The binder covers a largely hydrophobic surface of a META domain-containing protein from Spirosoma, formed by a helix near the N-terminus, the loop that follows it, and a group of strands with their connecting loops. The target sequence may represent only one domain of the protein. All structures and outcomes described here reflect how a computational model sees the interface, and none is an experimental measurement.

Target sequence: MANVRLLGRLFLLVMVGSVSCTKNNLNIPEPAPTIAGTYQLLTTNARLPIQGDNLTLTIQSVTNNTVGIVLRSSLNGQAVDSLTYQKVAVEQNFDSSLFLGATAISVGCISYAIYLSPQKTTDLLRMTCSEKNVMYYYYTPAGQTGVTIIKFKKV

Starting binder: ELDKMSKKEKKKLLKAVFKKMKEVFKQINKYRKKKGKEDRKKYELLKRWFNFVYKEYQEILKALKQ

In silico complex, binder last:
């Protein structure tokens, strides 16, 4: 389609001219520092991945795109168990969303994922752009075939 | 969703989408010549972002012409 290519070139010319005058508020943050922090379990009555009645998630930057992770459990306020990952990659993804708020419009956003196993559907941490400071953990409990999802909030 | 919006609301949305398109395009140019592995990932993310915003822009224009 020759007309489509010509229109594309004309659109690019207009974009180049108008971009020169545009104040740019868009920033692509580094993945690891963005998600680093301590997270408290929000989900109640959840079957936890390790022994205990509560769980704390700690994510620490190792590089700009890798993190160390500690899941620490407690039972009646006493530390019981932990699960540690020393240097895992944080993936940064474009999330196609159009949000029409009363005071703000959002056109696309960035989400984050950490895959802790080869299976993409289980054993992963995910932060969506719709719930800032909220981390979802997907895992398969021992003896189960289904995926359990629990929710953490950054403190 | 577009069908439920007023013409005034559609024009407001079109302006916001066009502003985002310009912002993403500027960032694409910033990353276009960078060679680092992580910078190339950001470039690819920005290209997907632009394609989405461009598609949304075109859909809103189409809705305004009806």
């Amino acid at each position: 389609m020759a007309n489509v290519r010509l229109l594309g070139r004309l659109f690019l010319l207009v974009m180049v001219g108008s971009v020169s005058c545009t104040k740019n508020n868009l920033n692509i943050p580094e993945p690891a520092p963005t998600i680093a922090g301590t997270y408290q379990l929000l989900t109640t009555n959840a079957r936890l991945p390790i022994q205990g009645d509560n769980l704390t998630l700690t994510i620490q930057s190792v590089t700009n795109n890798t993190v160390g992770i500690v899941l620490r459990s407690s039972l009646n306020g006493q530390a019981v168990d932990s699960l540690t990952y020393q240097k895992v990659a944080v993936e940064q993804n474009f999330d196609s969303s159009l949000f029409l708020g009363a005071t703000a419009i959002s056109v696309g956003c960035i989400s984050y994922a950490i895959y802790l196993s080869p299976q993409k559907t289980t054993d992963l941490l995910r932060m969506t752009c719709s719930e800032k400071n909220v981390m979802y953990y997907y895992y398969t409990p021992a003896g189960q075939t289904g995926v359990t999802i629990i929710k953490f909030k950054k403190v | 969703e577009l069908d439920k919006m007023s013409k005034k609301e559609k024009k407001k949305l079109l302006k916001a989408v066009f502003k985002k398109m310009k912002e993403v395009f500027k960032q694409i140019n910033k990353y276009r010549k960078k060679k680092g592995k992580e910078d190339r990932k950001k470039y690819e993310l920005l290209k997907r972002w632009f394609n989405f915003v461009y598609k949304e822009y075109q859909e809103i224009l189409k809705a305004l012409k009806q």

The 66-residue binder uses two helices. In the first, binder L13, A16, V17 and K20 lie across target L98, I105 and V107, while binder M21, K22, F25 and K26 meet the target helix. In the second, binder L45, W49 and F52 gather around target F94 and the neighbouring strand. Each trial is built on the running best and compared with it.

Trial 1, E1D+K22L, is predicted to be neutral. Binder E1 only grazes target L98 and L100, and the shorter aspartate makes no lasting contact. Binder K22 lies along target M15, S18 and V19; leucine keeps M15 and S18 but loses V19, and binder F18 also leaves target M15. The site appears to accept an aliphatic side chain without rewarding it, and the starting design remains the running best.

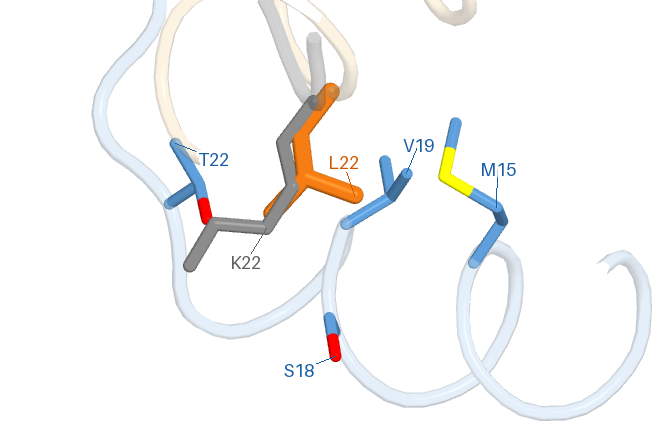
K22L beside target M15, S18, V19 and T22, with the old side chain in gray, the new one in orange and target residues in blue. Here and below, any dashes link polar atoms that lie close in one sampled model; the text follows the consensus of the predictions, so the two can differ.

With L45Y in trial 2, the modelled interface deteriorates sharply. Binder L45 nestles against target Q92, N93, F94 and I110, whereas the tyrosine, in a different pose, merely brushes target V14 and G17. A long, rigid ring probably cannot fit the space that leucine occupies against the strands. The substitution is discarded.

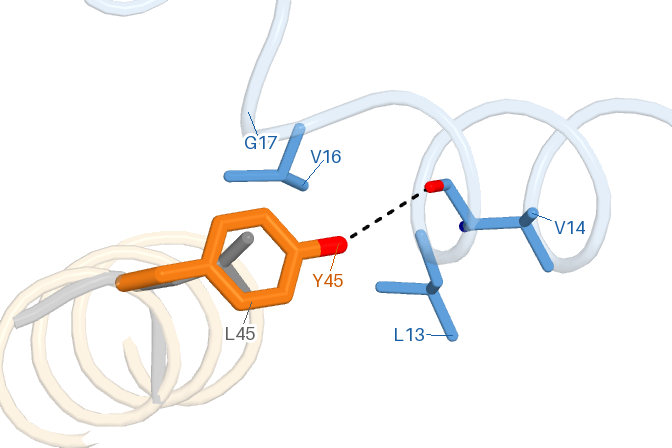
L45Y with target L13, V14, V16 and G17, the old binder laid onto the new pose.

Trial 3 introduces V17E and scores far below the running best. Binder V17 makes a nonpolar contact with target V107, and with glutamate in its place the complex has no reliable predicted arrangement. The likely cause is the cost of taking a carboxylate out of water and setting it against a valine, which offers nothing to pair with the charge. Valine stays.

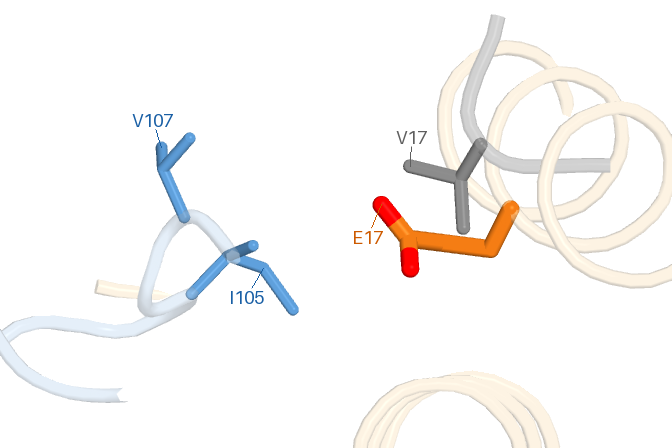
V17E with target I105 and V107.

In trial 4, K26R+E56A, predicted affinity decreases. Binder K26 rests against target V19 and N24 and hydrogen-bonds to the backbone of target T22. Arginine preserves the charge but retains only N24, perhaps because its broad, flat end sits differently in this loop. Alanine gives up the faint contact of binder E56 with target L98, and binder K22 loses target V19. Either substitution could be responsible, and neither is kept.

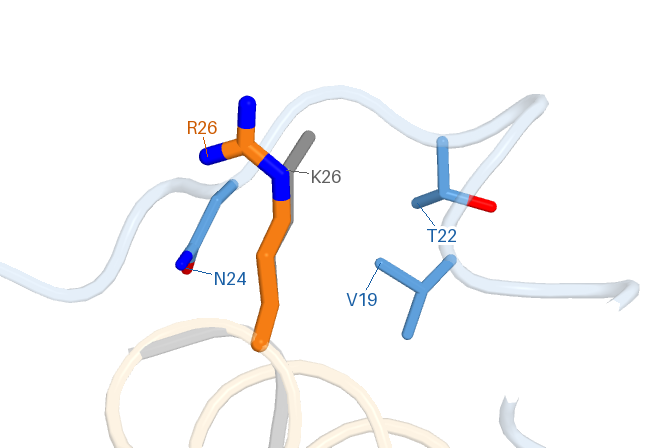
K26R with target V19, T22 and N24.

K20F+M21I, in trial 5, is predicted to be strongly deleterious. Phenylalanine keeps the contact of binder K20 with target V107 and adds target L26, but isoleucine loses the hold of binder M21 on target F11 and M15. Other contacts rearrange: binder M5, A16 and V17 lose their partners, while binder L2 and E56 reach target I105 and binder F52 reaches target S106. A bulky ring and a shorter, branched side chain may together unseat the first helix, although their effects cannot be separated. Both are dropped.

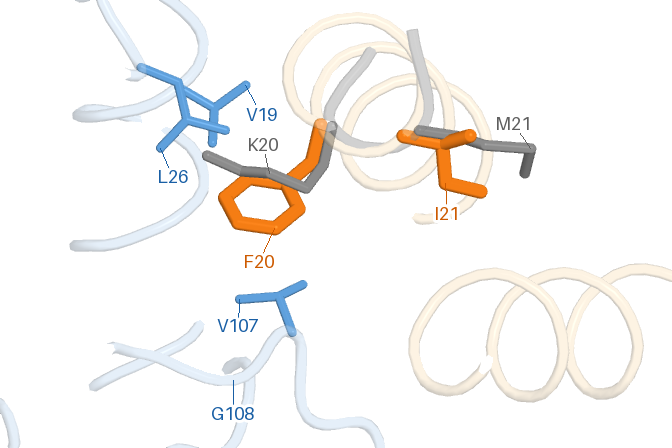
K20F+M21I with target V19, L26, V107 and G108, the old binder laid onto the new pose.

With F52W in trial 6, the modelled interface improves. Binder F52 lies against target F94, S96, S97, V107 and G108, and tryptophan keeps all of these while extending to target L98. The larger ring plausibly covers this patch of small and nonpolar residues more completely. Nearby, binder E9 replaces M5 against target L100, binder L13 loses target I105, and binder R48 loses target F94. The F52W design becomes the running best.

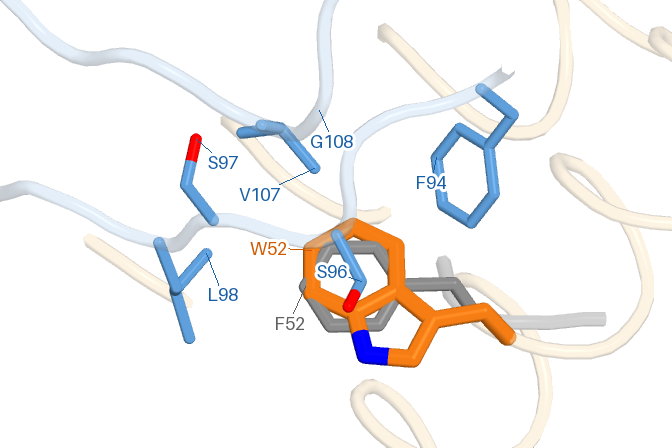
F52W with target F94, S96, S97, L98, V107 and G108.

Trial 7 makes the single substitution K20L, and predicted affinity decreases steeply. Binder K20 lies against target V107, but the leucine has no persistent partner and the binder adopts another pose. A hydrophobic neighbour evidently does not guarantee that a hydrophobic replacement will suit. Lysine may work because its flexible hydrocarbon stem can cover the valine while its charged tip stays in water. It is retained.

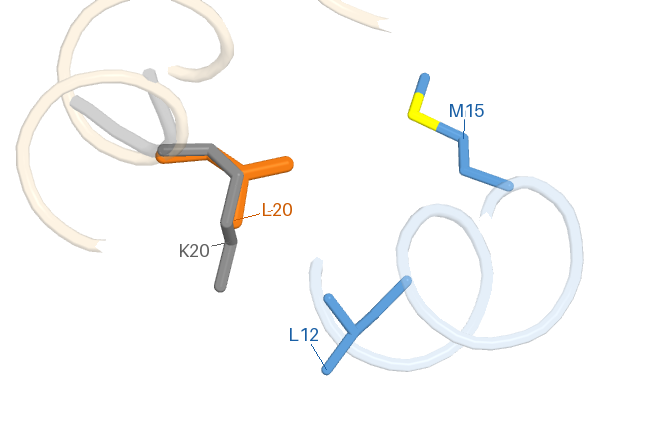
K20L with target L12 and M15, the old binder laid onto the new pose.

Trial 8, K20E+E38R, scores far below the running best. Before these charge reversals, binder K20 touches target V107 and binder E38 hydrogen-bonds to target N65; afterwards the binder cannot be placed with confidence. Glutamate brings a charge closer to the nonpolar patch, and arginine lacks the acceptor group of E38, so either could contribute. Neither is carried forward.

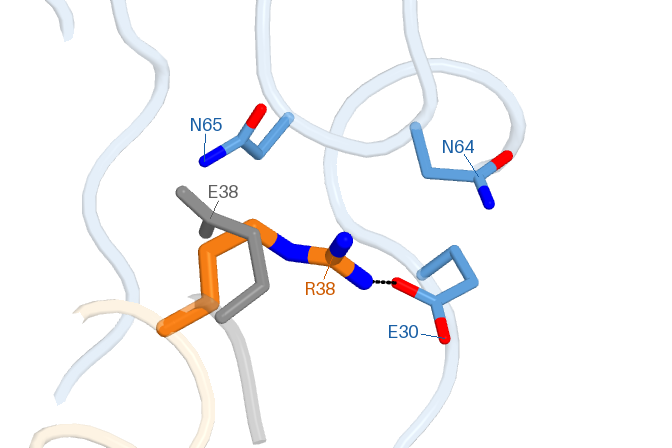
E38R with target E30, N64 and N65.

F18I, in trial 9, is predicted to be neutral. Binder F18 touches target M15, whereas isoleucine makes no regular contact, and binder M5 returns to target L100. The aromatic contact seems dispensable, possibly because other residues of the first helix also cover target M15. The running best keeps F18.

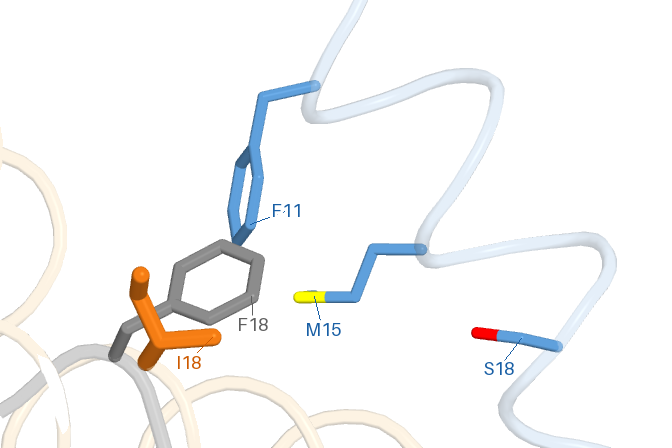
F18I with target F11, M15 and S18.

In trial 10, K26R+L45Y, the modelled interface deteriorates greatly and the pose changes. Arginine makes none of the contacts of binder K26 with target V19, T22 and N24. Tyrosine lies against target G17, away from the Q92, N93 and F94 site that binder L45 occupies. L45Y alone has a similar effect in trial 2, so it may suffice to explain this result, which says little about K26R. The pair is set aside.

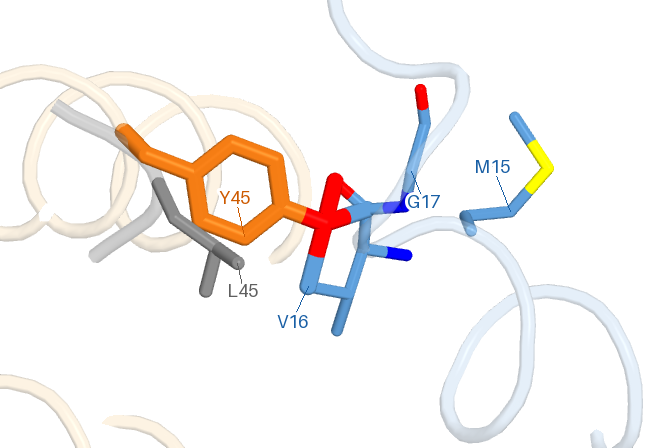
L45Y with target M15, V16 and G17, the old binder laid onto the new pose.

Trial 11 combines L45I+E56L, and predicted affinity increases. Isoleucine preserves the contacts of binder L45 with target Q92, N93 and F94. At binder position 56, a glutamate that only skims target L98 becomes a leucine that settles against it, taking over that contact from binder W52. Binder L13 regains target I105 and binder R48 regains target F94, while binder E9 leaves target L100. Pairing leucine with leucine is an attractive explanation, but neither substitution is tested alone, so the credit belongs to the pair. Both join F52W in the running best.

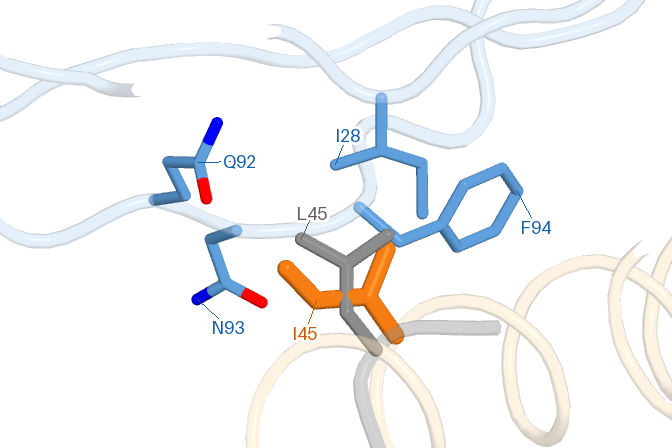
L45I with target I28, Q92, N93 and F94.

I45N+Y54F, in trial 12, is predicted to be deleterious. Asparagine keeps target F94 but loses the contacts of binder I45 with target Q92 and N93, and phenylalanine loses the contact of binder Y54 with target F11. New contacts appear, including a hydrogen bond from binder K20 to the backbone of target V107, but the one between binder E38 and target N65 disappears. A small polar side chain may fill position 45 poorly, though removing the tyrosine hydroxyl could also matter. I45 and Y54 remain.

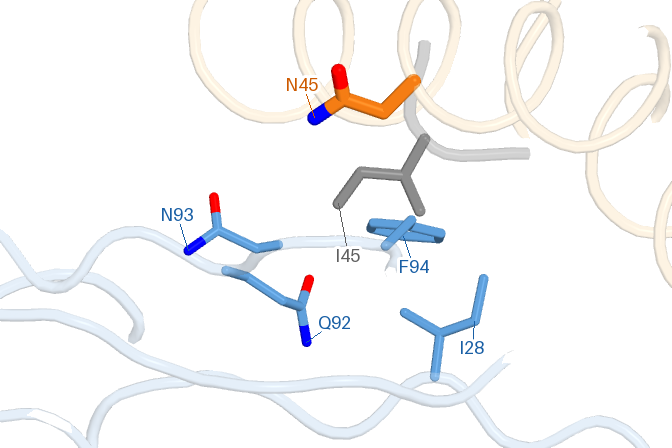
I45N with target I28, Q92, N93 and F94.

Trial 13, E44K+R48K, scores level with the running best. Binder position 44 stays clear of the target with either charge. Lysine at binder position 48 still lies against target F94 but lacks the hydrogen bond that arginine makes to target N93. The pair is not adopted.

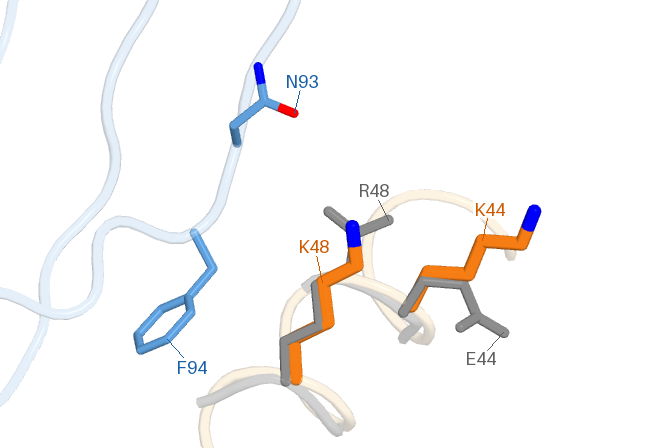
E44K+R48K with target N93 and F94.

With R48K alone in trial 14, predicted affinity is essentially unchanged. Again the contact with target F94 survives and the hydrogen bond to target N93 does not. That bond therefore seems to add little, as is common where water can substitute for a polar partner. Binder R48 stays.

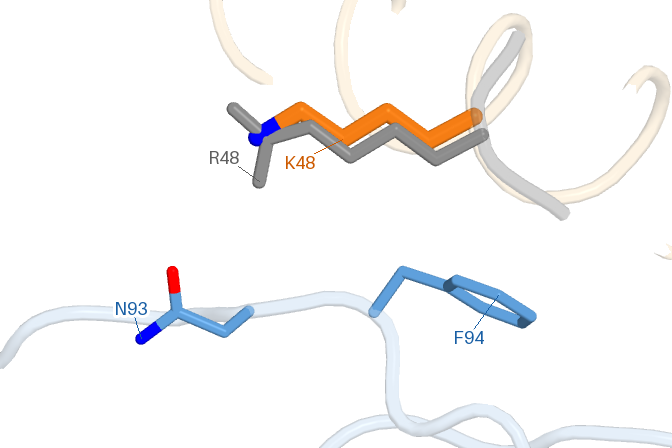
R48K with target N93 and F94.

In trial 15, E23Q+K47E, the modelled interface neither improves nor deteriorates. Binder E23 contacts target N24 and L26, with a backbone hydrogen bond to N24, whereas glutamine sits only loosely near target T22, N24 and L26. Binder K26 also loses target N24, and binder position 47 has no stable contact before or after. This edge of the interface appears tolerant, and the running best is unchanged.

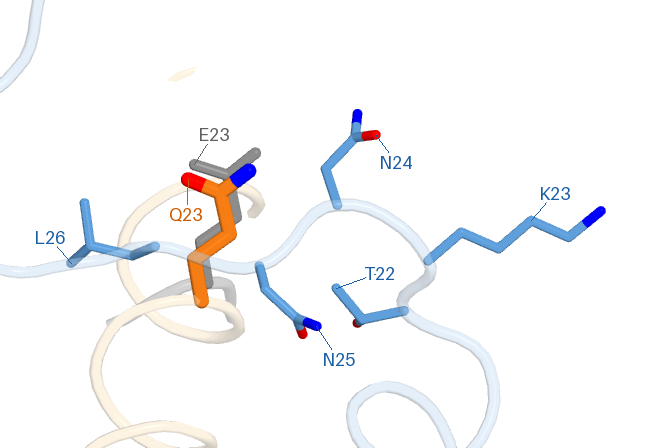
E23Q with target T22, K23, N24, N25 and L26.

Trial 16, E23Q+Q27A, is predicted to be neutral. Glutamine at binder position 23 again barely reaches target N24 and L26. Alanine still touches target L26 but cannot make the hydrogen bond of binder Q27 to that residue's backbone. Binder M21, K22 and F25 also lose target M15, V19 and L12, respectively. The contacts do not explain why these losses cost so little, and neither substitution is kept.

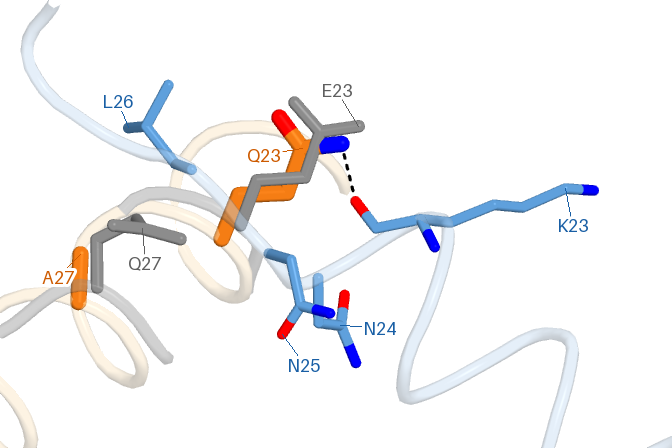
E23Q+Q27A with target K23, N24, N25 and L26.

With V24I+K42A in trial 17, predicted affinity decreases. Isoleucine contacts target L26 just as binder V24 does. Alanine keeps the contact of binder K42 with target I28 but removes its salt bridge to target E30. Contacts along the target helix also shift, with binder F25 replacing Y54 against target F11, and binder M21 and K22 losing target M15 and V19. The missing salt bridge is a plausible cause, but the added bulk at position 24 cannot be excluded. Both substitutions are discarded.

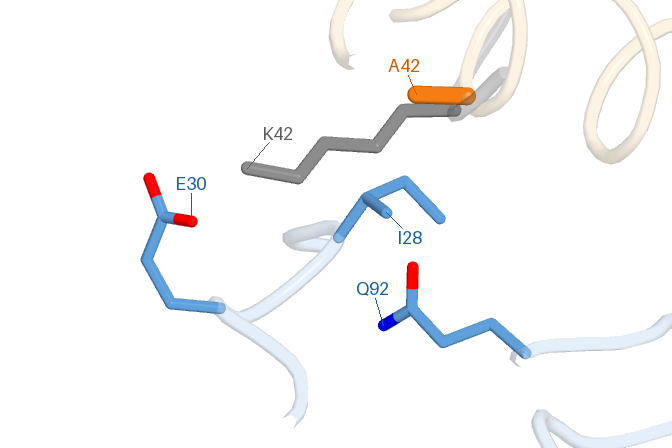
K42A with target I28, E30 and Q92.

Trial 18, K11E, scores about the same as the running best. Neither lysine nor glutamate at binder position 11 engages the target, which is consistent with the charge reversal having little effect. K11 is retained.

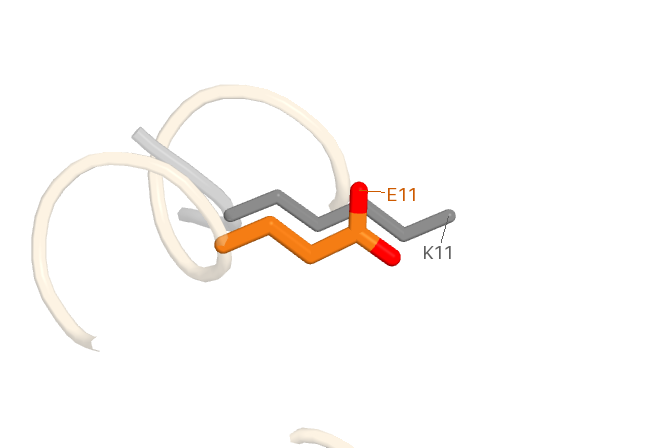
K11E, with no target residue close enough to be drawn.

The best design overall is that of trial 11, carrying L45I+F52W+E56L. It scores far above the starting design, and its interface is predicted with confidence.

Final binder: ELDKMSKKEKKKLLKAVFKKMKEVFKQINKYRKKKGKEDRKKYEILKRWFNWVYKLYQEILKALKQ

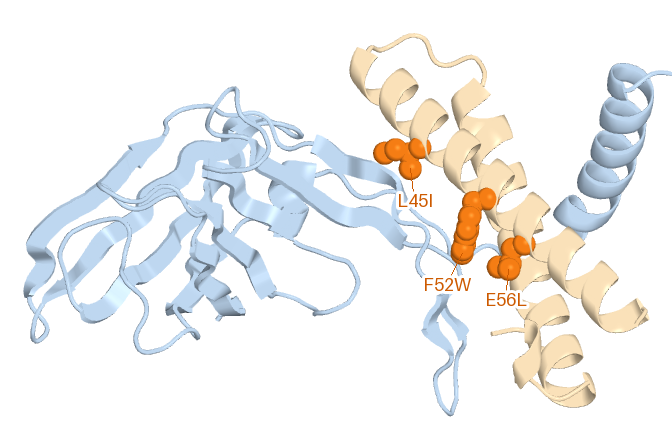
The whole final complex, with the target in pale blue, the binder in pale orange and the side chains that differ from the start as orange spheres.

Against this target, the predictions favor close nonpolar coverage of the patch around target F94, L98 and V107. Tryptophan is preferred to phenylalanine at binder position 52, next to W49, which spans target L26, F94 and G108 to I110 but is never varied. Position 45 suits a medium aliphatic side chain, and isoleucine there is favored together with leucine at position 56, facing target L98. On the first helix, the predictions support valine at position 17 and lysine at position 20, both against target V107.

With less certainty, because the evidence comes from paired substitutions, they favor keeping binder M21 and Y54 against the target helix, binder K26 beside target V19 and N24, and binder K42 opposite target E30. Binder positions 1, 11, 18, 22, 23, 27, 44, 47 and 48 tolerate the replacements tried. The clearest things to avoid are tyrosine at position 45, glutamate at position 17 and leucine at position 20, each of which alone disrupts the modelled pose.